The target is a DUF7344 domain-containing protein from Halomicroarcula marina.

Target sequence: MNTSKENTLDTLHRCLANKRRRMILYYLHRTEDGVASLDDFVDYIVSQEANSSAPDSTRVAIALYHKHLPMLADCGLIDFDRRTETARYSPDSTDDYARALLDSQEAELAKEFS

Starting nanobody, numbered sequentially along the chain: QVQLQESGGGLVQPGGSLRLSCAASGSVSSIIVMGWYRQAPGKQRELVAAITRSGSTSYADSVKGRFTISRDNAKNTVYLQMNSLKPEDTAVYYCTAILRGADDLYWGQGTQVTVSS

All structures and binding effects described here are computed predictions, and none has been measured.

The first step changes the nanobody by S58→K + D103→Y, and predicted binding is greatly reduced. In the parent sequence, S58 in CDR2 rests against the target's L9 and Y97, while D103 in CDR3 has a backbone hydrogen bond with target N18. The variant cannot be placed reliably on the target, so there are no new contacts to read. Both replacements are larger and both alter the charge, and either could be responsible.

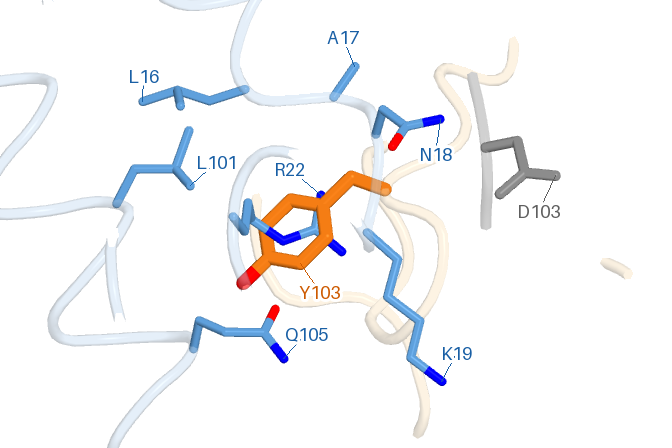
D103→Y, laid onto the parent's pose near target N18, K19 and R22, with the old side chain gray, the new one orange and target residues blue. Only one of the repeated predictions is pictured each time, with dashes for its possible hydrogen bonds; the text goes by what most predictions agree on, which may be fewer bonds.

With R53→S + G101→N, predicted affinity is higher, and this variant becomes the parent sequence. R53 in CDR2 gives up its packing and salt bridge with target E108, leaving a serine that only grazes target S104 and E108. In CDR3, N101 brushes the target's K19 and R22 much as the glycine does. These contacts do not explain the gain. An exposed salt bridge can be worth little once a long side chain has been immobilized and partly stripped of water, but the credit cannot be divided between the two changes.

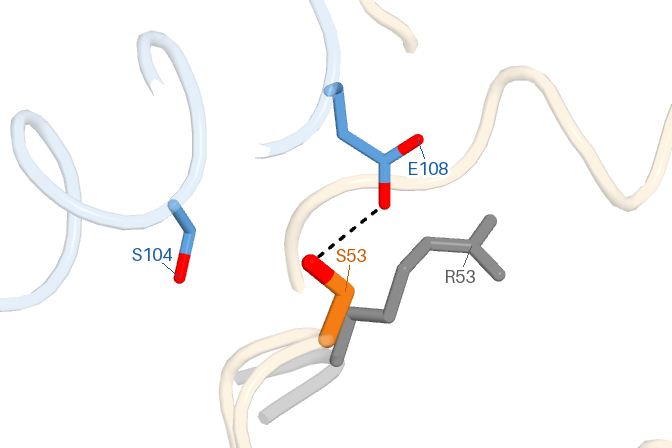
R53→S beside target S104 and E108.

Next comes Y59→W + I98→L, and the modelled interaction gets much weaker. The nanobody's Y59, in CDR2, only skims target L9, whereas its I98, in CDR3, sits against H13 and A17 on a target helix. No dependable complex emerges for the variant. Leucine keeps the size and hydrophobicity of isoleucine but branches at a different carbon, which may matter in a close fit. The larger ring at 59 could also be at fault.

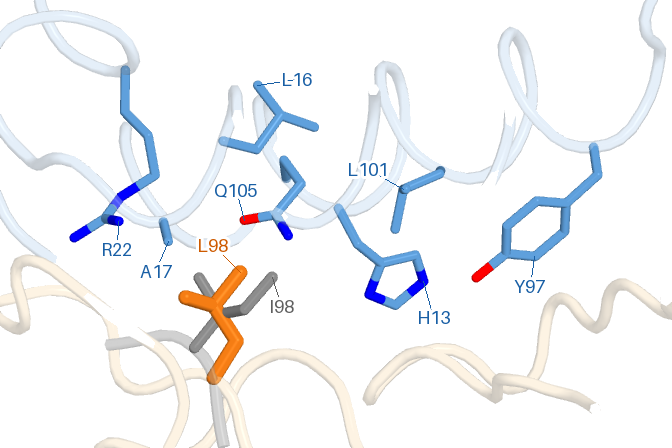
I98→L among target residues including H13, L16 and A17.

S29→D + I98→Q gives a far lower predicted affinity. In the parent, S29 in CDR1 has only a marginal contact with target E108, and I98 covers target H13 and A17. Again the model settles on no convincing arrangement. Aspartate could be repelled by the nearby glutamate, and glutamine puts a polar amide where a hydrocarbon side chain packs. Since this step and the previous one both remove I98, suspicion falls there, although neither isolates it.

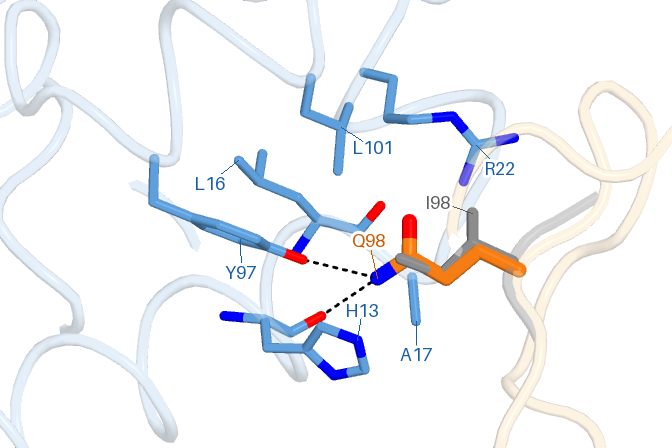
I98→Q with target H13, L16, A17 and their neighbours.

Predicted binding is reduced by S58→I + D103→S. Locally, little moves: I58 still lies against target L9 and Y97, and S103 keeps the backbone hydrogen bond with target N18. Farther away, the nanobody's Y37 loses its packing on target R14, and its R100 loses a salt bridge to target E112. Nanobody D61 gains a salt bridge to target K5, but nanobody E46 comes close to the like-charged target E6. The cost may lie in this wider rearrangement.

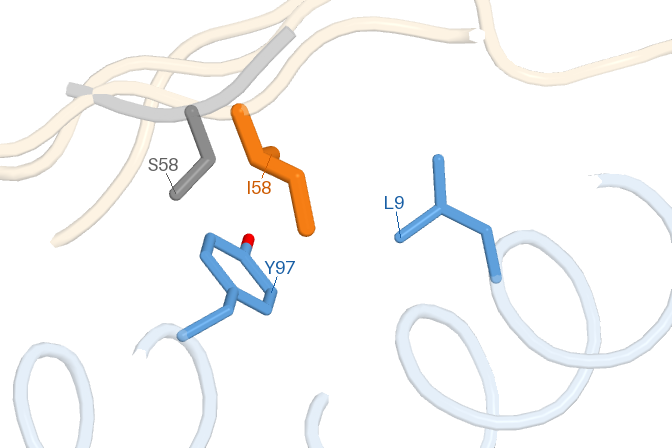
S58→I next to target L9 and Y97.

After V33→I + N101→T, the modelled interaction is much weaker. I33 in CDR1 leans on target L101 just as the valine does, and T101 stays in light contact with target K19 and R22 while also grazing E112. However, packing disappears between nanobody Y37 and target R14, and between nanobody T52 and target A100. The extra carbon at 33 might hold the two surfaces slightly apart, though an effect of the threonine cannot be excluded.

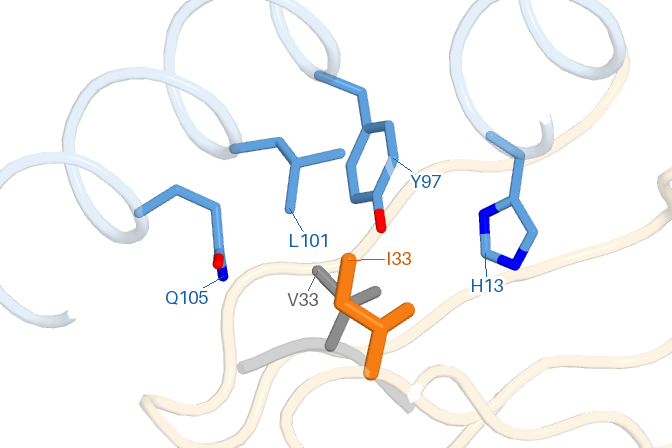
V33→I surrounded by target H13, Y97, L101 and Q105.

The next step is V33→D + A102→S, and predicted binding is improved. Both changes join S53 and N101 in the parent sequence. Where valine simply packs against target L101, aspartate keeps that contact, packs against target Y97, and hydrogen bonds to target H13 and Y97. The site evidently offers polar partners that a hydrocarbon cannot use.

Nearby, the nanobody's framework Y37 switches its hydrogen bond from target D10 to H13, and its L47 picks up a backbone hydrogen bond with D10. Nanobody I32 gains packing on target L101, while nanobody A50 loses it on target Y97. S102 retains the alanine's backbone-to-backbone hydrogen bond with target K19, so the contacts point to D33 as the likelier contributor without proving it.

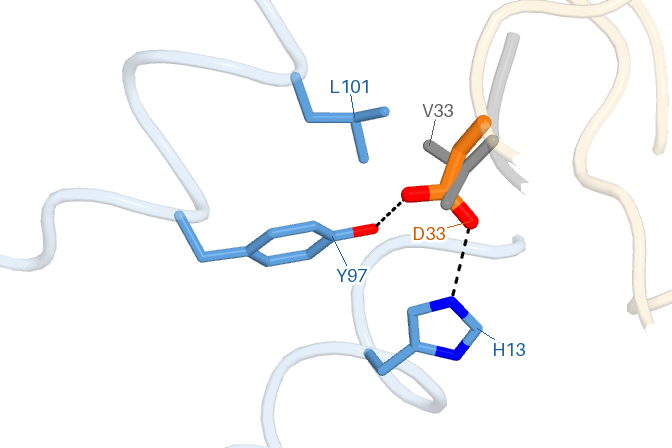
V33→D with target H13, Y97 and L101.

S29→N + I32→Q lowers predicted affinity against this new parent. I32 in CDR1 now nestles among the target's R22, L101, S104, Q105 and E108. Glutamine makes only glancing contacts there and no longer reaches R22, and N29 gives up the serine's faint contact with target E108. CDR2 gains contacts with target Y97, but hydrogen bonds are lost from nanobody S54 to target S104 and from nanobody L47 to target D10. Losing the compact hydrophobic side chain at 32 is the most plausible cost.

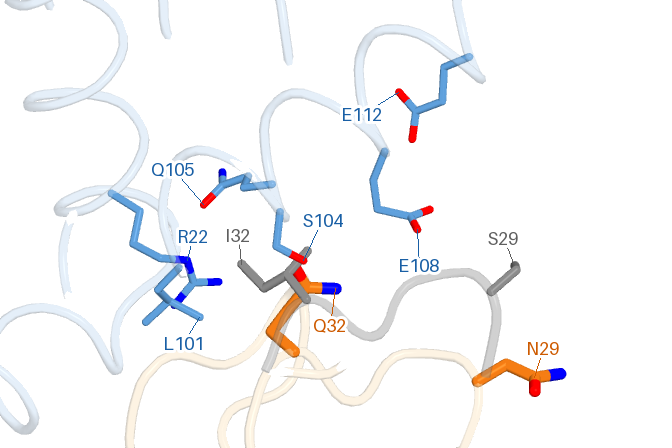
I32→Q and S29→N facing target R22, L101, S104, Q105, E108 and E112.

With I31→Y + S58→G, the modelled interaction gets weaker. I31 in CDR1 just reaches target E108, and the tyrosine finds no lasting partner. Glycine turns the serine's packing against target L9 into light contact with L9 and Y97. As in the previous step, the nanobody's A50 and I51 engage target Y97 while its S54 lets go of target S104. Both changed positions lose some contact, so either might account for the decline.

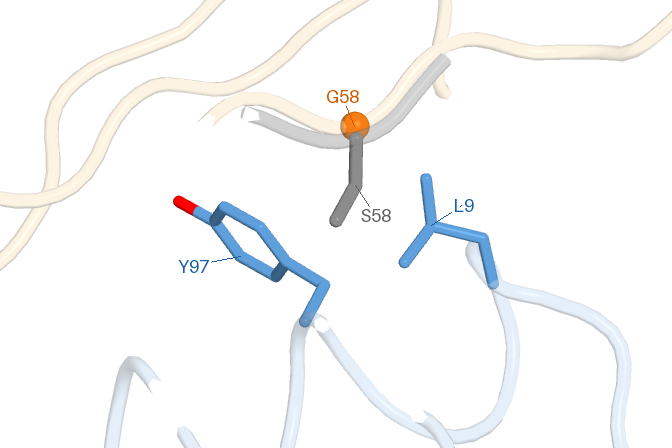
S58→G near target L9 and Y97.

For I32→V + D33→L, predicted binding is sharply reduced. Valine, one carbon shorter, still packs against target L101 and S104, but no longer against R22, Q105 or E108. Leucine preserves the packing on target Y97 and L101, yet cannot make the aspartate's hydrogen bonds. In the framework, Y37 turns back from target H13 to D10, and R45 and L47 lose their backbone hydrogen bonds with target R14 and D10. Thinner packing and a dismantled polar network probably both count.

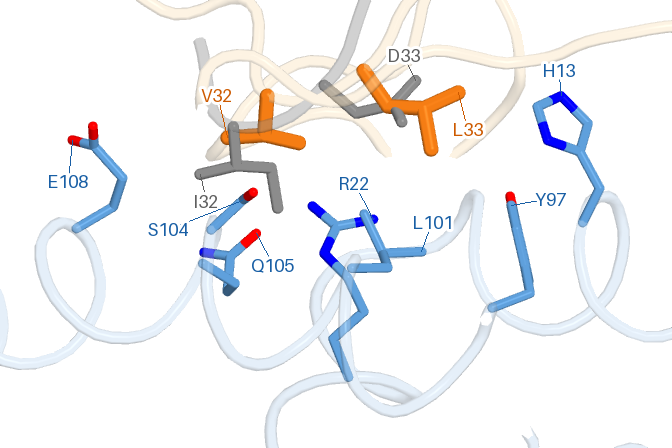
I32→V and D33→L with target H13, R22, Y97, L101, S104, Q105 and E108.

T52→E + I98→Y leaves predicted affinity far lower. The parent's T52, in CDR2, rests on target A100 and hydrogen bonds to target S104, while its I98 lies against target H13 and A17. The variant has no trustworthy placement. Both new side chains are larger and face target helices, so crowding is a reasonable guess. Leucine, glutamine and tyrosine at 98 have each accompanied a large loss, which suggests that the particular shape of isoleucine matters.

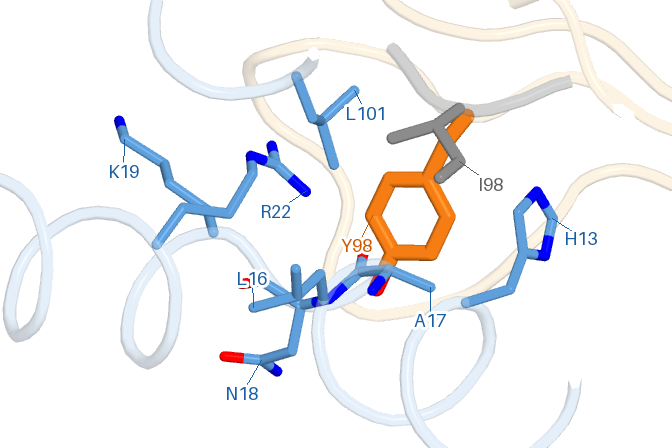
I98→Y laid onto the parent's pose, near target H13, L16, A17 and R22.

Then comes S56→D + T96→K, which makes the modelled interaction much weaker. D56 in CDR2 sits more closely on target A100 than the serine does, and K96 in CDR3, like the threonine, only skirts target H13. Yet that histidine loses its hydrogen bonds to nanobody D33 and Y37, along with its packing against Y37, which returns to target D10. Nanobody E46 also nears the like-charged target E6. A long, positive side chain beside H13 may be upsetting the network around it.

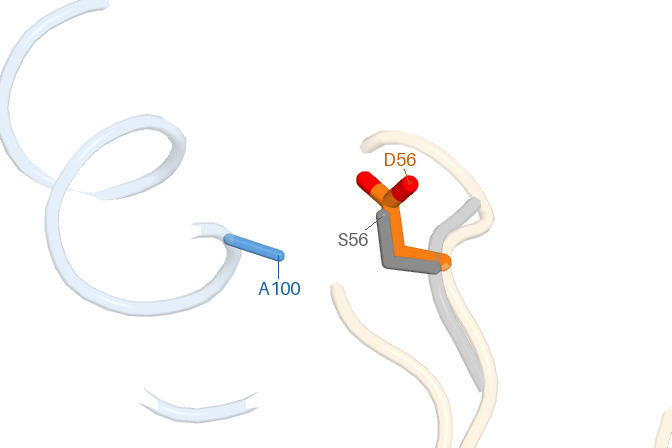
S56→D beside target A100.

Predicted binding is greatly reduced with I32→F + S58→N. The parent's I32 fits among target R22, L101 and their neighbours, and its S58 lies on target L9, but the variant's position is too uncertain for a comparison. A rigid phenyl ring may be too bulky for the space that isoleucine fills. The asparagine's share in the loss is unknown.

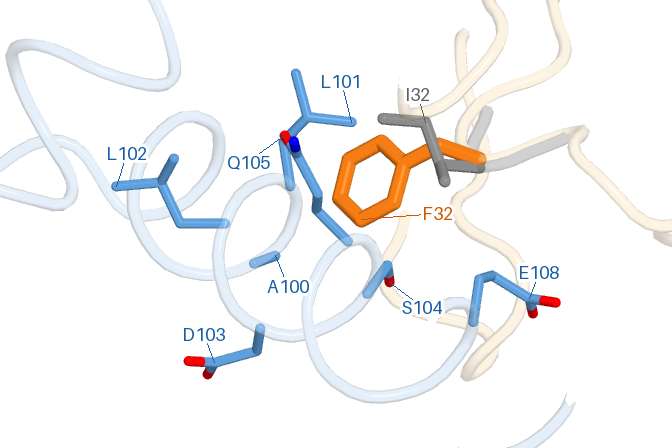
I32→F laid onto the parent's pose, alongside target residues including L101, S104, Q105 and E108.

With S58→G + N101→Y, predicted binding is essentially unchanged, and the parent sequence is kept. Tyrosine trades the asparagine's hydrogen bond to target K19 for light contact with K19 and R22. Glycine again loosens the contact with target L9, and CDR2 again gains contacts at target Y97 while losing one at S104. Unless the two changes offset each other, both are tolerated, which would point to I31→Y as the cost in the earlier glycine variant.

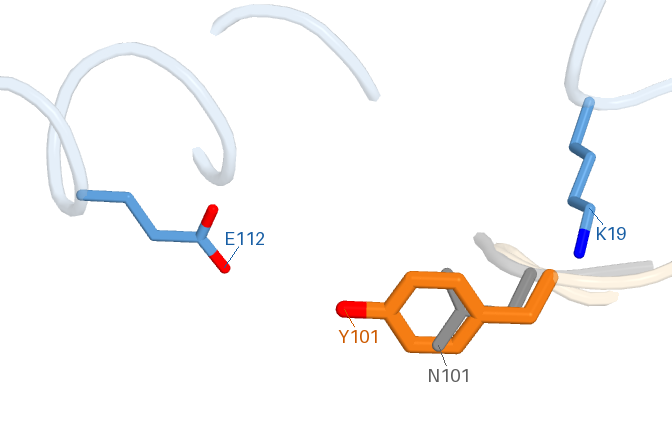
N101→Y near target K19 and E112.

D33→L + S56→T gives a much lower predicted affinity. T56 packs against target A100, which the serine only grazes. L33 once more lies on target Y97 and L101 without the aspartate's hydrogen bonds, and the framework's backbone hydrogen bonds with target R14 and D10 vanish again. Because nanobody I32 is intact this time, the case is stronger that position 33 needs polar bonding as well as packing.

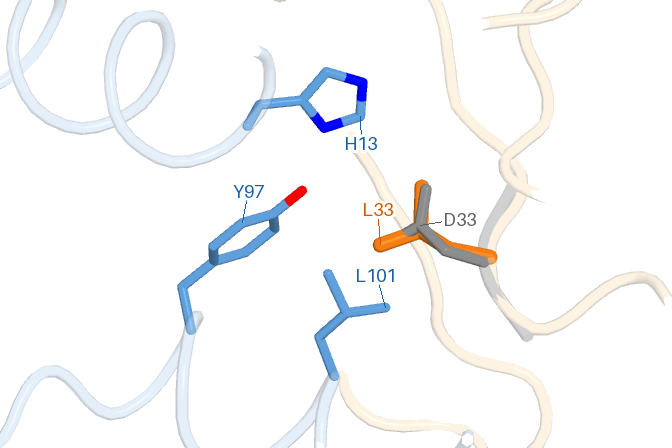
D33→L among target H13, Y97 and L101.

After S58→R + S102→L, the modelled interaction gets far weaker. Arginine keeps the serine's contact with target L9, adds packing on target Y97 and forms a salt bridge with target D95. Leucine, however, loses the backbone-to-backbone hydrogen bond with target K19 and merely brushes A17, N18 and K19. Nanobody I32 also stops packing on target Q105, and nanobody S54 releases target S104. A displaced CDR3 backbone may outweigh the new salt bridge, or the arginine may itself strain the fit.

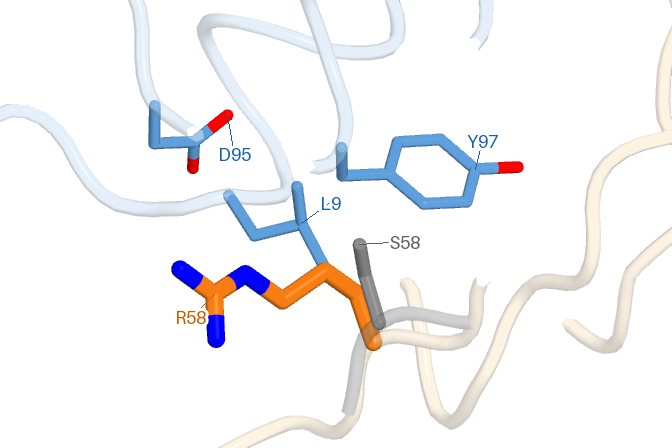
S58→R with target L9, D95 and Y97.

The best design overall carries V33→D + R53→S + G101→N + A102→S. Its predicted affinity is far higher than that of the starting nanobody, and its interface is modelled with confidence.

Final sequence: QVQLQESGGGLVQPGGSLRLSCAASGSVSSIIDMGWYRQAPGKQRELVAAITSSGSTSYADSVKGRFTISRDNAKNTVYLQMNSLKPEDTAVYYCTAILRNSDDLYWGQGTQVTVSS

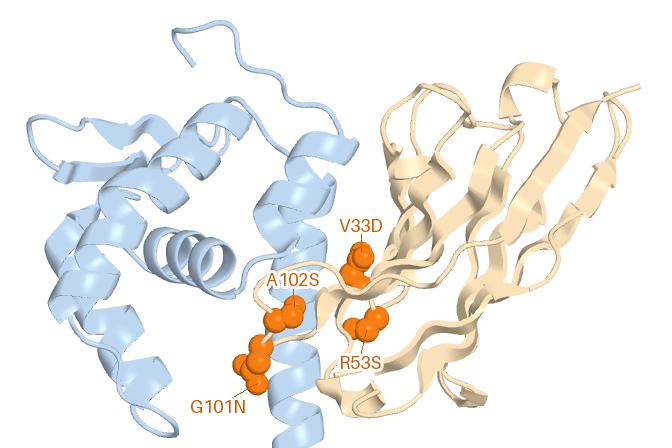
The whole final complex, with the target pale blue, the nanobody pale orange and the side chains that differ from the start as orange spheres.

The predictions favor a binder that combines closely fitted hydrophobic side chains with a polar network around target H13, although the paired changes make each single assignment an inference. Isoleucine is preferred at nanobody position 32, against target R22 and the helix bearing L101, and at 98, against target H13 and A17. Even the conservative replacements at these positions appear only in much weaker predicted binders. At 33 the preference is for aspartate, which hydrogen bonds to target H13 and Y97, with framework Y37, R45 and L47 engaging the target's L9 to R14 stretch alongside it.

In CDR2 the models favor small polar residues: T52 and S54 bond to target S104, S53 bonds to target E108 in the final complex, and S58 rests on target L9. CDR3 makes backbone hydrogen bonds with target N18, K19 and R22, supported by a salt bridge from its R100 to target E112, and it seems to need a small residue at 102 while allowing more latitude at 101. The predictions argue against a larger hydrophobic residue at 33, reshaping 32 or 98, lysine at 96, and added bulk at 52, 58 or 102, even when a new salt bridge comes with it.